Editing a minibinder against a DUF4296 domain-containing protein

The target is a DUF4296 domain-containing protein from unclassified Bacteroidota.

Target sequence: MKDKLKYIIFSILICCLFACSQNKDNLKKKQSPYILNRDSMINILVDIHLAEAYISYMQNKTANIKSTTKATYDSLLKRHNITIEILDSNLYYYASKPKELENMYQEVIMKITQK

Starting binder: EDDEDDVFRFRRRFREVVRSNPSLRRAMQELAEKIAELIVEAFGDEDDGDEVYDYFLHFFLFDD

Structure prediction before any mutation:
């Protein structure tokens, strides 16, 4: 097992989590608002792209990329206190508003670039 | 094979959303470059950055 790889992966995850870990547990976790506010969705989109970066990096380094993909997404969902159904519904909602989604992506890019 | 798995279904639908919007396609190209840079910075191997760049673009912009 490569100790340097562990530290590097943790550093990427810690930096991302630090900026995104402000949960408002005011929501009853099972009474999800079906539409997340814009700022919450932007932070989730940032984490999705970092998760996909990690998955891309791991594809040639693990025998079980499907399990790695599933675990990575499950961790993301838990960190944001959402379900995959909520995430899917919000993708559909924002996709129906392409100008708004494009504007949101300017912020996604800026947040990833500042890293 | 696991088309039933909600995570993999979400990832497929996300790809479709990106591909149907020219501005999002351009955003993915920019993100791919930044993400490749982050990978090289984190792991110190330019080959890993190139592989991540290619995989990220193919996943979001190209069929299979």
């Amino acid at each position: 097992m490569k100790d340097k790889l562990k530290y590097i992966i943790f550093s990427i995850l810690i930096c991302c989590l630090f900026a995104c870990s402000q949960n408002k547990d005011n929501l009853k976790k099972k009474q999800s608002p079906y539409i997340l506010n814009r700022d919450s969705m932007i932070n989730i989109l940032v984490d999705i792209h970092l998760a996909e970066a990690y998955i891309s990096y791991m594809q040639n380094k693990t025998a079980n990329i499907k399990s790695t993909t599933k675990a990575t997404y499950d961790s993301l969902l838990k960190r944001h206190n959402i379900t995959i159904e909520i995430l899917d519904s919000n993708l559909y909602y924002y996709a129906s508003k392409p100008k708004e989604l494009e504007n949101m992506y300017q912020e996604v890019i800026m947040k990833i670039t500042q890293k | 094979e696991d088309d039933e798995d909600d995570v993999f279904r979400f990832r497929r639908r996300f790809r479709e959303v990106v591909r149907s919007n020219p501005s999002l396609r351009r955003a993915m190209q920019e993100l791919a470059e930044k993400i490749a840079e982050l990978i090289v910075e984190a792991f110190g191997d330019e080959d890993d950055g190139d592989e991540v760049y290619d995989y990220f673009l193919h996943f979001f912009l190209f069929d299979d």

Every structure and effect described here comes from computer prediction, and none has been measured.

1. What happens when the binder takes V17F in helix 1 and F59L in helix 3? Prediction: computed binding goes down. V17 rests against the target's L91 and A95, whereas the larger phenylalanine keeps only L91, perhaps because the ring fits poorly there. Position 59 just grazes the target's E52 with either side chain. The starting design remains the current lead.

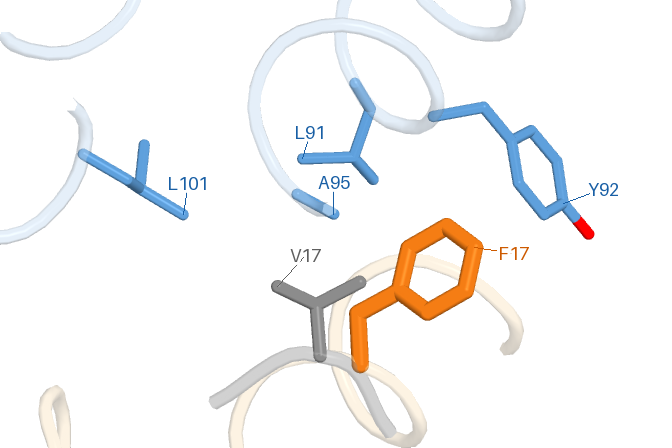
V17F near the target's L91, Y92, A95 and L101, with the old side chain gray, the new one orange and target residues blue. The close-ups each come from a single predicted structure, whose polar contacts are dashed; the text goes by what most predictions agree on, which may be fewer bonds.

2. How does the binder fare with S23I and A27K, both in helix 2? Prediction: the pair is expected to reduce affinity. I23 meets the target's E102, as serine does. A27 only brushes the target's Y105 and I109, while lysine lies against both, reaches E102 and hydrogen bonds to Q106. The added contacts do not explain the decline, and neither edit is kept.

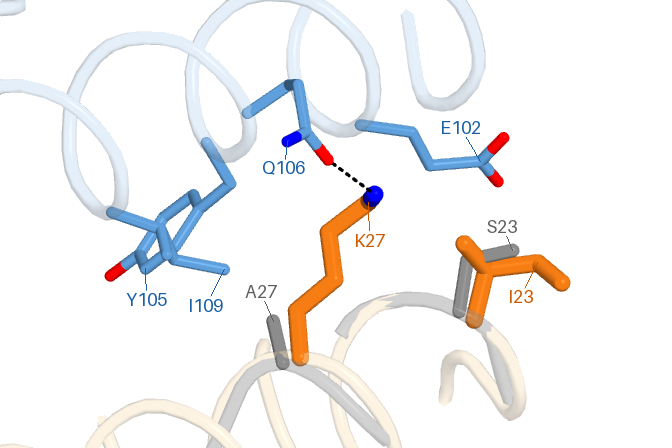
A27K and S23I with the target's E102, Y105, Q106 and I109.

3. What about N21S, in the loop after helix 1, together with S23V? Prediction: computed binding goes up. S21 preserves asparagine's hydrogen bond to the target's E102 with a shorter side chain, and V23 stays against E102. Farther away, binder L38 and E41 gain the target's L5 and K2. The pair may seat helix 2 better, though neither edit can be credited separately. This candidate becomes the current lead.

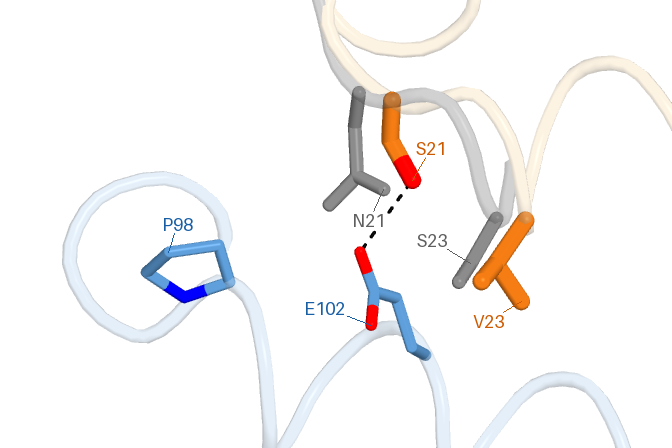
N21S and S23V beside the target's P98 and E102.

4. What follows from V7I in helix 1 and F43L in helix 2? Prediction: computed binding is about unchanged. I7 retains valine's contacts with the target's K70 and Y73 and adds I84. L43 keeps the target's Y57 but gives up I9 and L13, which phenylalanine reaches. Gains and losses may cancel, or both swaps may matter little. The current lead stands.

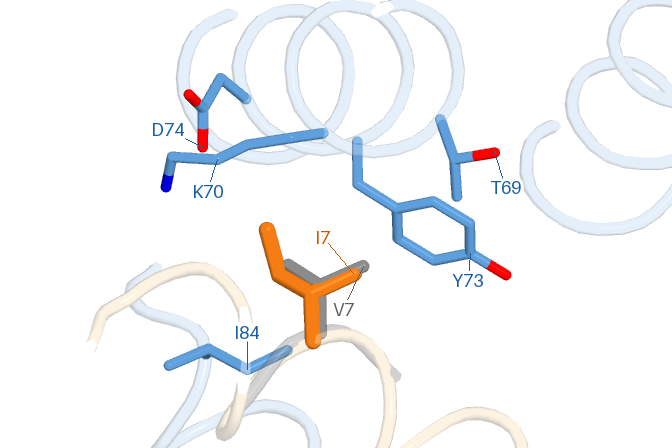
V7I among the target's T69, K70, Y73, D74 and I84.

5. What does I35E do in helix 2? Prediction: it is expected to reduce affinity. Isoleucine sits against the target's H49 and A53. Glutamate keeps both and adds a hydrogen bond to H49, but that bond probably cannot repay the cost of drawing a charged group out of water. I35 stays.

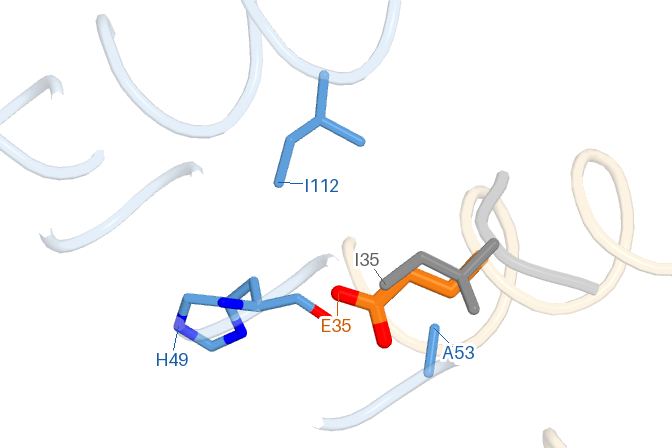
I35E with the target's H49, A53 and I112.

6. How does L24Q, early in helix 2, compare? Prediction: computed binding goes down sharply. Leucine nestles among the target's L101, E102 and Y105, and glutamine holds only Y105. Distant contacts with the target's K2, L5 and I9 also disappear. Since this edit comes alone, it suggests that L24 is a hydrophobic anchor that a polar side chain of similar size cannot replace. The current lead keeps its leucine.

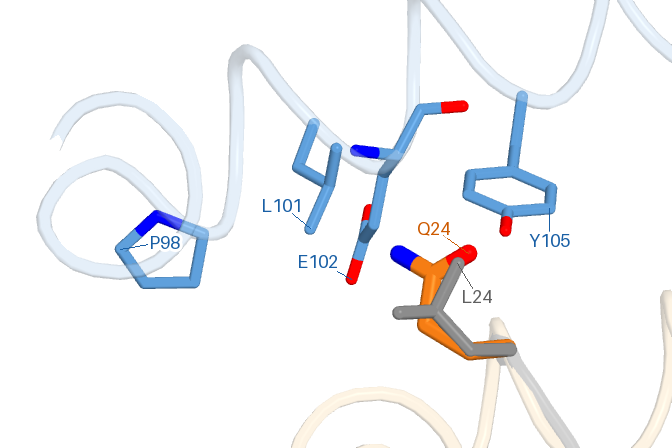
L24Q near the target's P98, L101, E102 and Y105.

7. What is the effect of L38F, later in helix 2? Prediction: the edit is expected to reduce affinity. Leucine touches the target's L5, while phenylalanine leaves it and merely skims K115. Binder E41 and F43 also lose the target's K2 and I9. Both side chains are hydrophobic, so shape is the likelier cause. The edit is dropped.

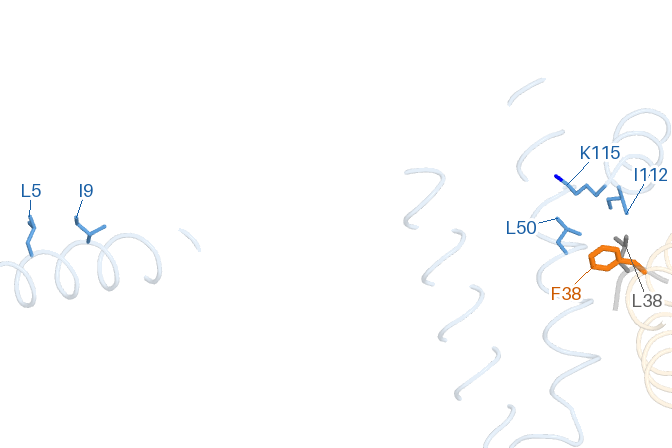
L38F with the target's L5, I9, L50, I112 and K115.

8. Suppose the binder takes D6E in helix 1 and S21E in the loop: what then? Prediction: computed binding goes down. E6 still touches the target's I84 and no longer has aspartate's close approach to the like-charged E85. E21, however, trades serine's hydrogen bond with the target's E102 for contact with P98. A carboxylate is a poor partner for another carboxylate, which may outweigh any relief at position 6. Neither edit is retained.

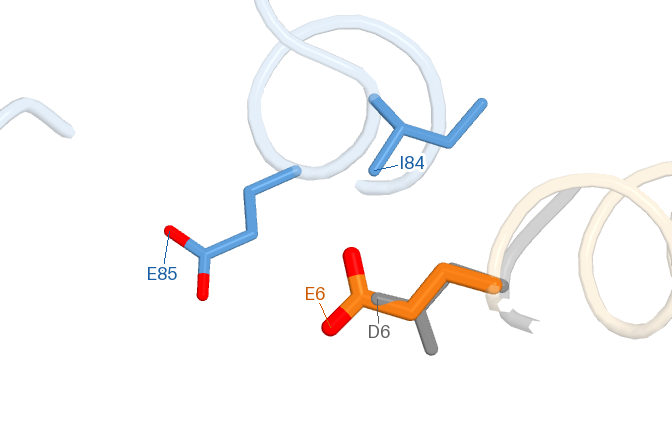
D6E beside the target's I84 and E85.

9. Where do V7D in helix 1 and A27I in helix 2 take the design? Prediction: they are expected to reduce affinity greatly. D7 keeps the target's Y73 but loses valine's contact with K70 and forms no salt bridge in its place. I27 meets the target's E102, Y105 and I109 more fully than alanine does. Charge against the tyrosine ring could be costly, as could crowding at position 27. The current lead is unchanged.

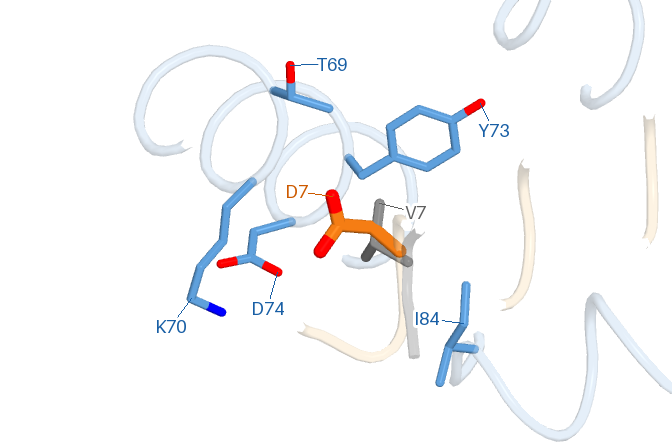
V7D near the target's T69, K70, Y73, D74 and I84.

10. What comes of D5Y, near the start of helix 1? Prediction: expected affinity stays about level. In the current lead, D5 only grazes the target's K70, and tyrosine finds no lasting partner. Binder E4 picks up K70 as V7 lets it go. Position 5 appears peripheral, and D5 remains.

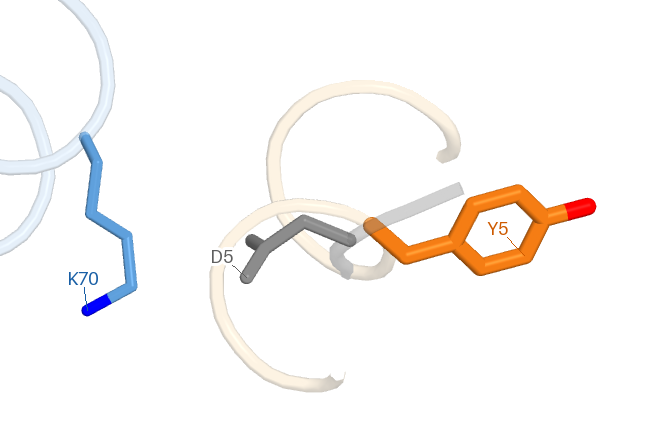
D5Y and the target's K70.

11. How does helix 2 respond to L24P with L38T? Prediction: computed binding goes down steeply. Proline gives up leucine's place against the target's L101 and Y105 and scarcely reaches E102. Threonine loses the target's L5 without a stable substitute, and binder M28 leaves the target's H49. Proline may distort the helix, but the result of L24Q suggests that losing the leucine could be damaging enough. Both edits are discarded.

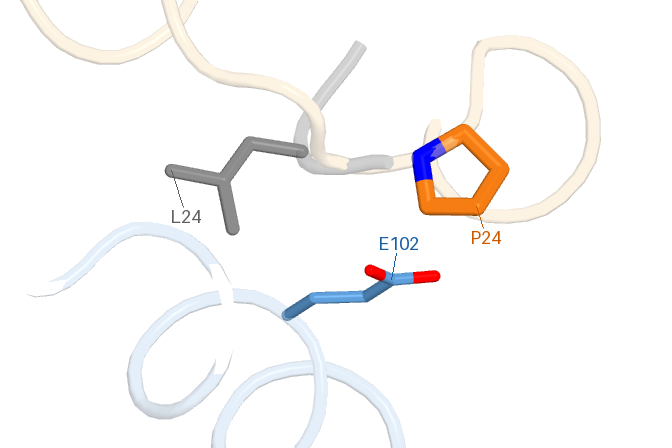
L24P near the target's E102, with the old binder laid onto the new pose.

12. What do F10N in helix 1 and D48L in helix 3 bring? Prediction: the pair is expected to reduce affinity by a wide margin. F10 fills a largely hydrophobic site formed by the target's I48, Y73, I84, L87, D88 and L91. The smaller, polar asparagine keeps only I84 and L87. Binder L48 stays against the target's Y57 but cannot form aspartate's salt bridge with K61. Both losses plausibly contribute, and the current lead holds.

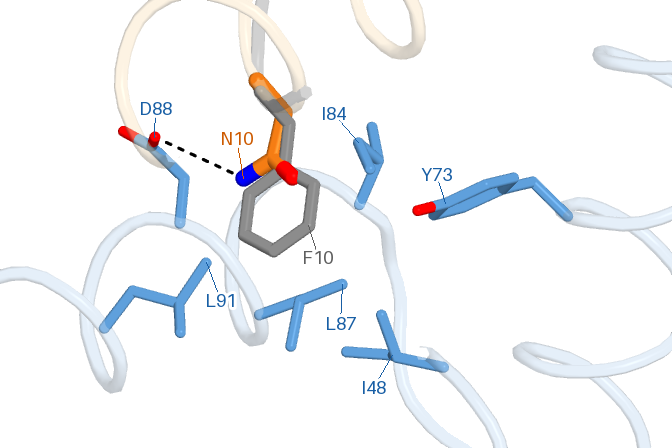
F10N among the target's I48, Y73, I84, L87, D88 and L91.

13. And what of D48I with F60H, both in helix 3? Prediction: computed binding goes down a long way. Binder I48 likewise keeps the target's Y57 and forfeits the salt bridge to K61. F60 leans on the target's H49 and E52, which the more polar histidine hardly reaches. The bridge is missing in both candidates that edit position 48, which hints at its value, though each carries another edit. This candidate is set aside.

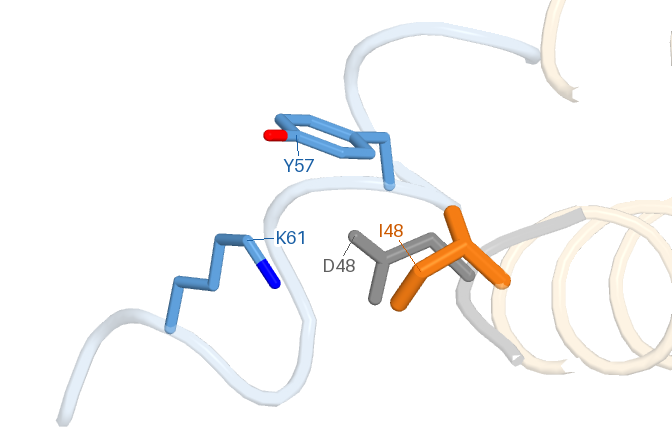
D48I beside the target's Y57 and K61.

14. What does L31E do in the middle of helix 2? Prediction: it is expected to reduce affinity substantially. Leucine spans the target's H49, Y105, I109 and I112. Glutamate keeps H49 and I109 and hydrogen bonds to the histidine, but loses Y105 and I112. As at position 35, the bond seems poor compensation for putting charge on a hydrophobic surface. L31 is retained.

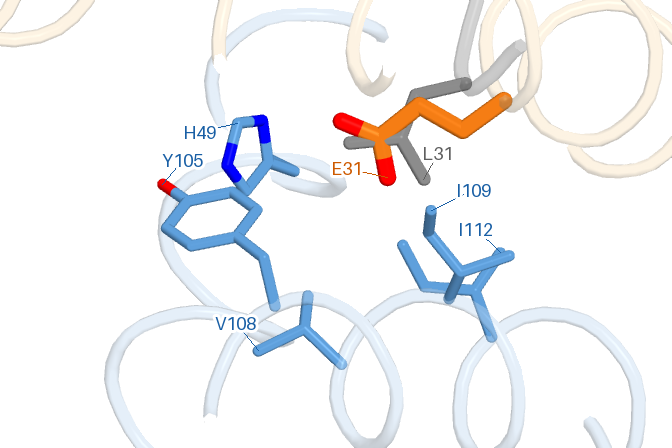
L31E with the target's H49, Y105, V108, I109 and I112.

15. What results from R11W in helix 1 and S21Y in the loop? Prediction: computed binding goes down markedly. R11 forms a salt bridge with the target's E52 and lies along T69 and Y73. Tryptophan gives up the bridge and T69, gains I48 and H49, and hydrogen bonds to E52 and Y73. Meanwhile, binder F8 loses the target's K66 and T69, and Y21 exchanges the E102 hydrogen bond for contact with P98. The new contacts apparently fail to offset these losses, so the current lead stays.

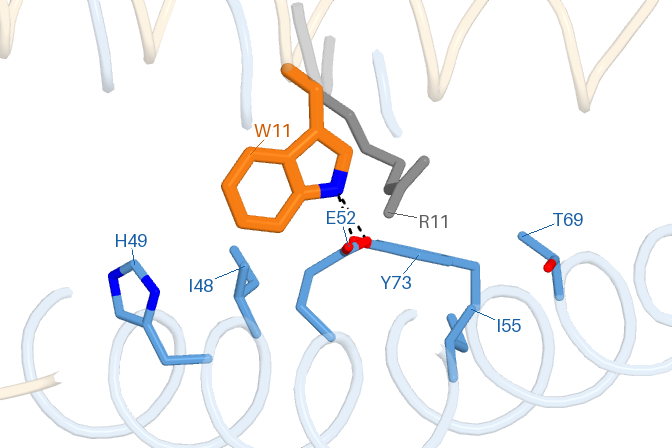
R11W among the target's I48, H49, E52, I55, T69 and Y73.

16. How does the binder fare with I35F in helix 2? Prediction: the edit is expected to enhance affinity. Phenylalanine keeps isoleucine's contacts with the target's H49 and A53 and extends to L50 and I112. Binder F56 gains the target's A53 and a backbone hydrogen bond with S56, although contacts with K2, L5 and I9 are lost. Read alongside I35E, this suggests a hydrophobic site with room for a ring. The candidate becomes the current lead.

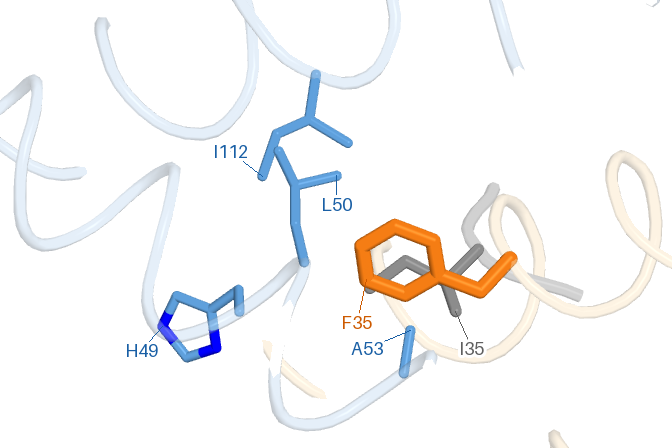
I35F with the target's H49, L50, A53 and I112.

The best design overall carries N21S, S23V and I35F. Its computed binding is far above that of the starting design, and its interface is predicted with confidence.

Final binder: EDDEDDVFRFRRRFREVVRSSPVLRRAMQELAEKFAELIVEAFGDEDDGDEVYDYFLHFFLFDD

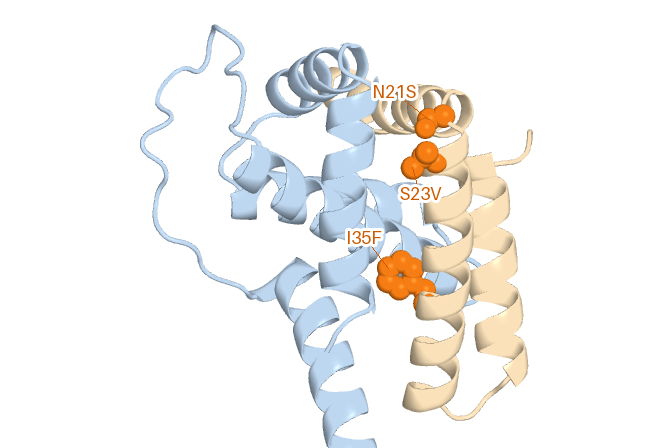
The final complex, with the target pale blue, the binder pale orange and side chains that differ from the start as orange spheres.

What does this target want from a binder? The predictions favor hydrophobic side chains along helix 2, where single edits give the clearest evidence: leucine at 24 against the target's L101 and Y105, leucine at 31 against I109 and I112, and phenylalanine at 35 against H49, L50 and A53. Leucine is also preferred to phenylalanine at 38.

Paired edits support, less directly, keeping the binder's F10 and F60 and compact nonpolar residues at 7 and 17. They also favor R11 opposite the target's E52, D48 opposite K61, and a small hydrogen bond donor at 21 for E102, accompanied by V23. Binder F14 and F56 sit in the modelled interface but are untested, while position 5 seems tolerant.

The predictions argue against polar residues or proline at 24, against glutamate at 31 or 35 even when it gains a hydrogen bond, and, more tentatively, against enlarging A27 or trading salt bridges for bulk. Extra contacts alone do not reliably raise computed binding: the side chain needs to suit the shape and chemistry of its site.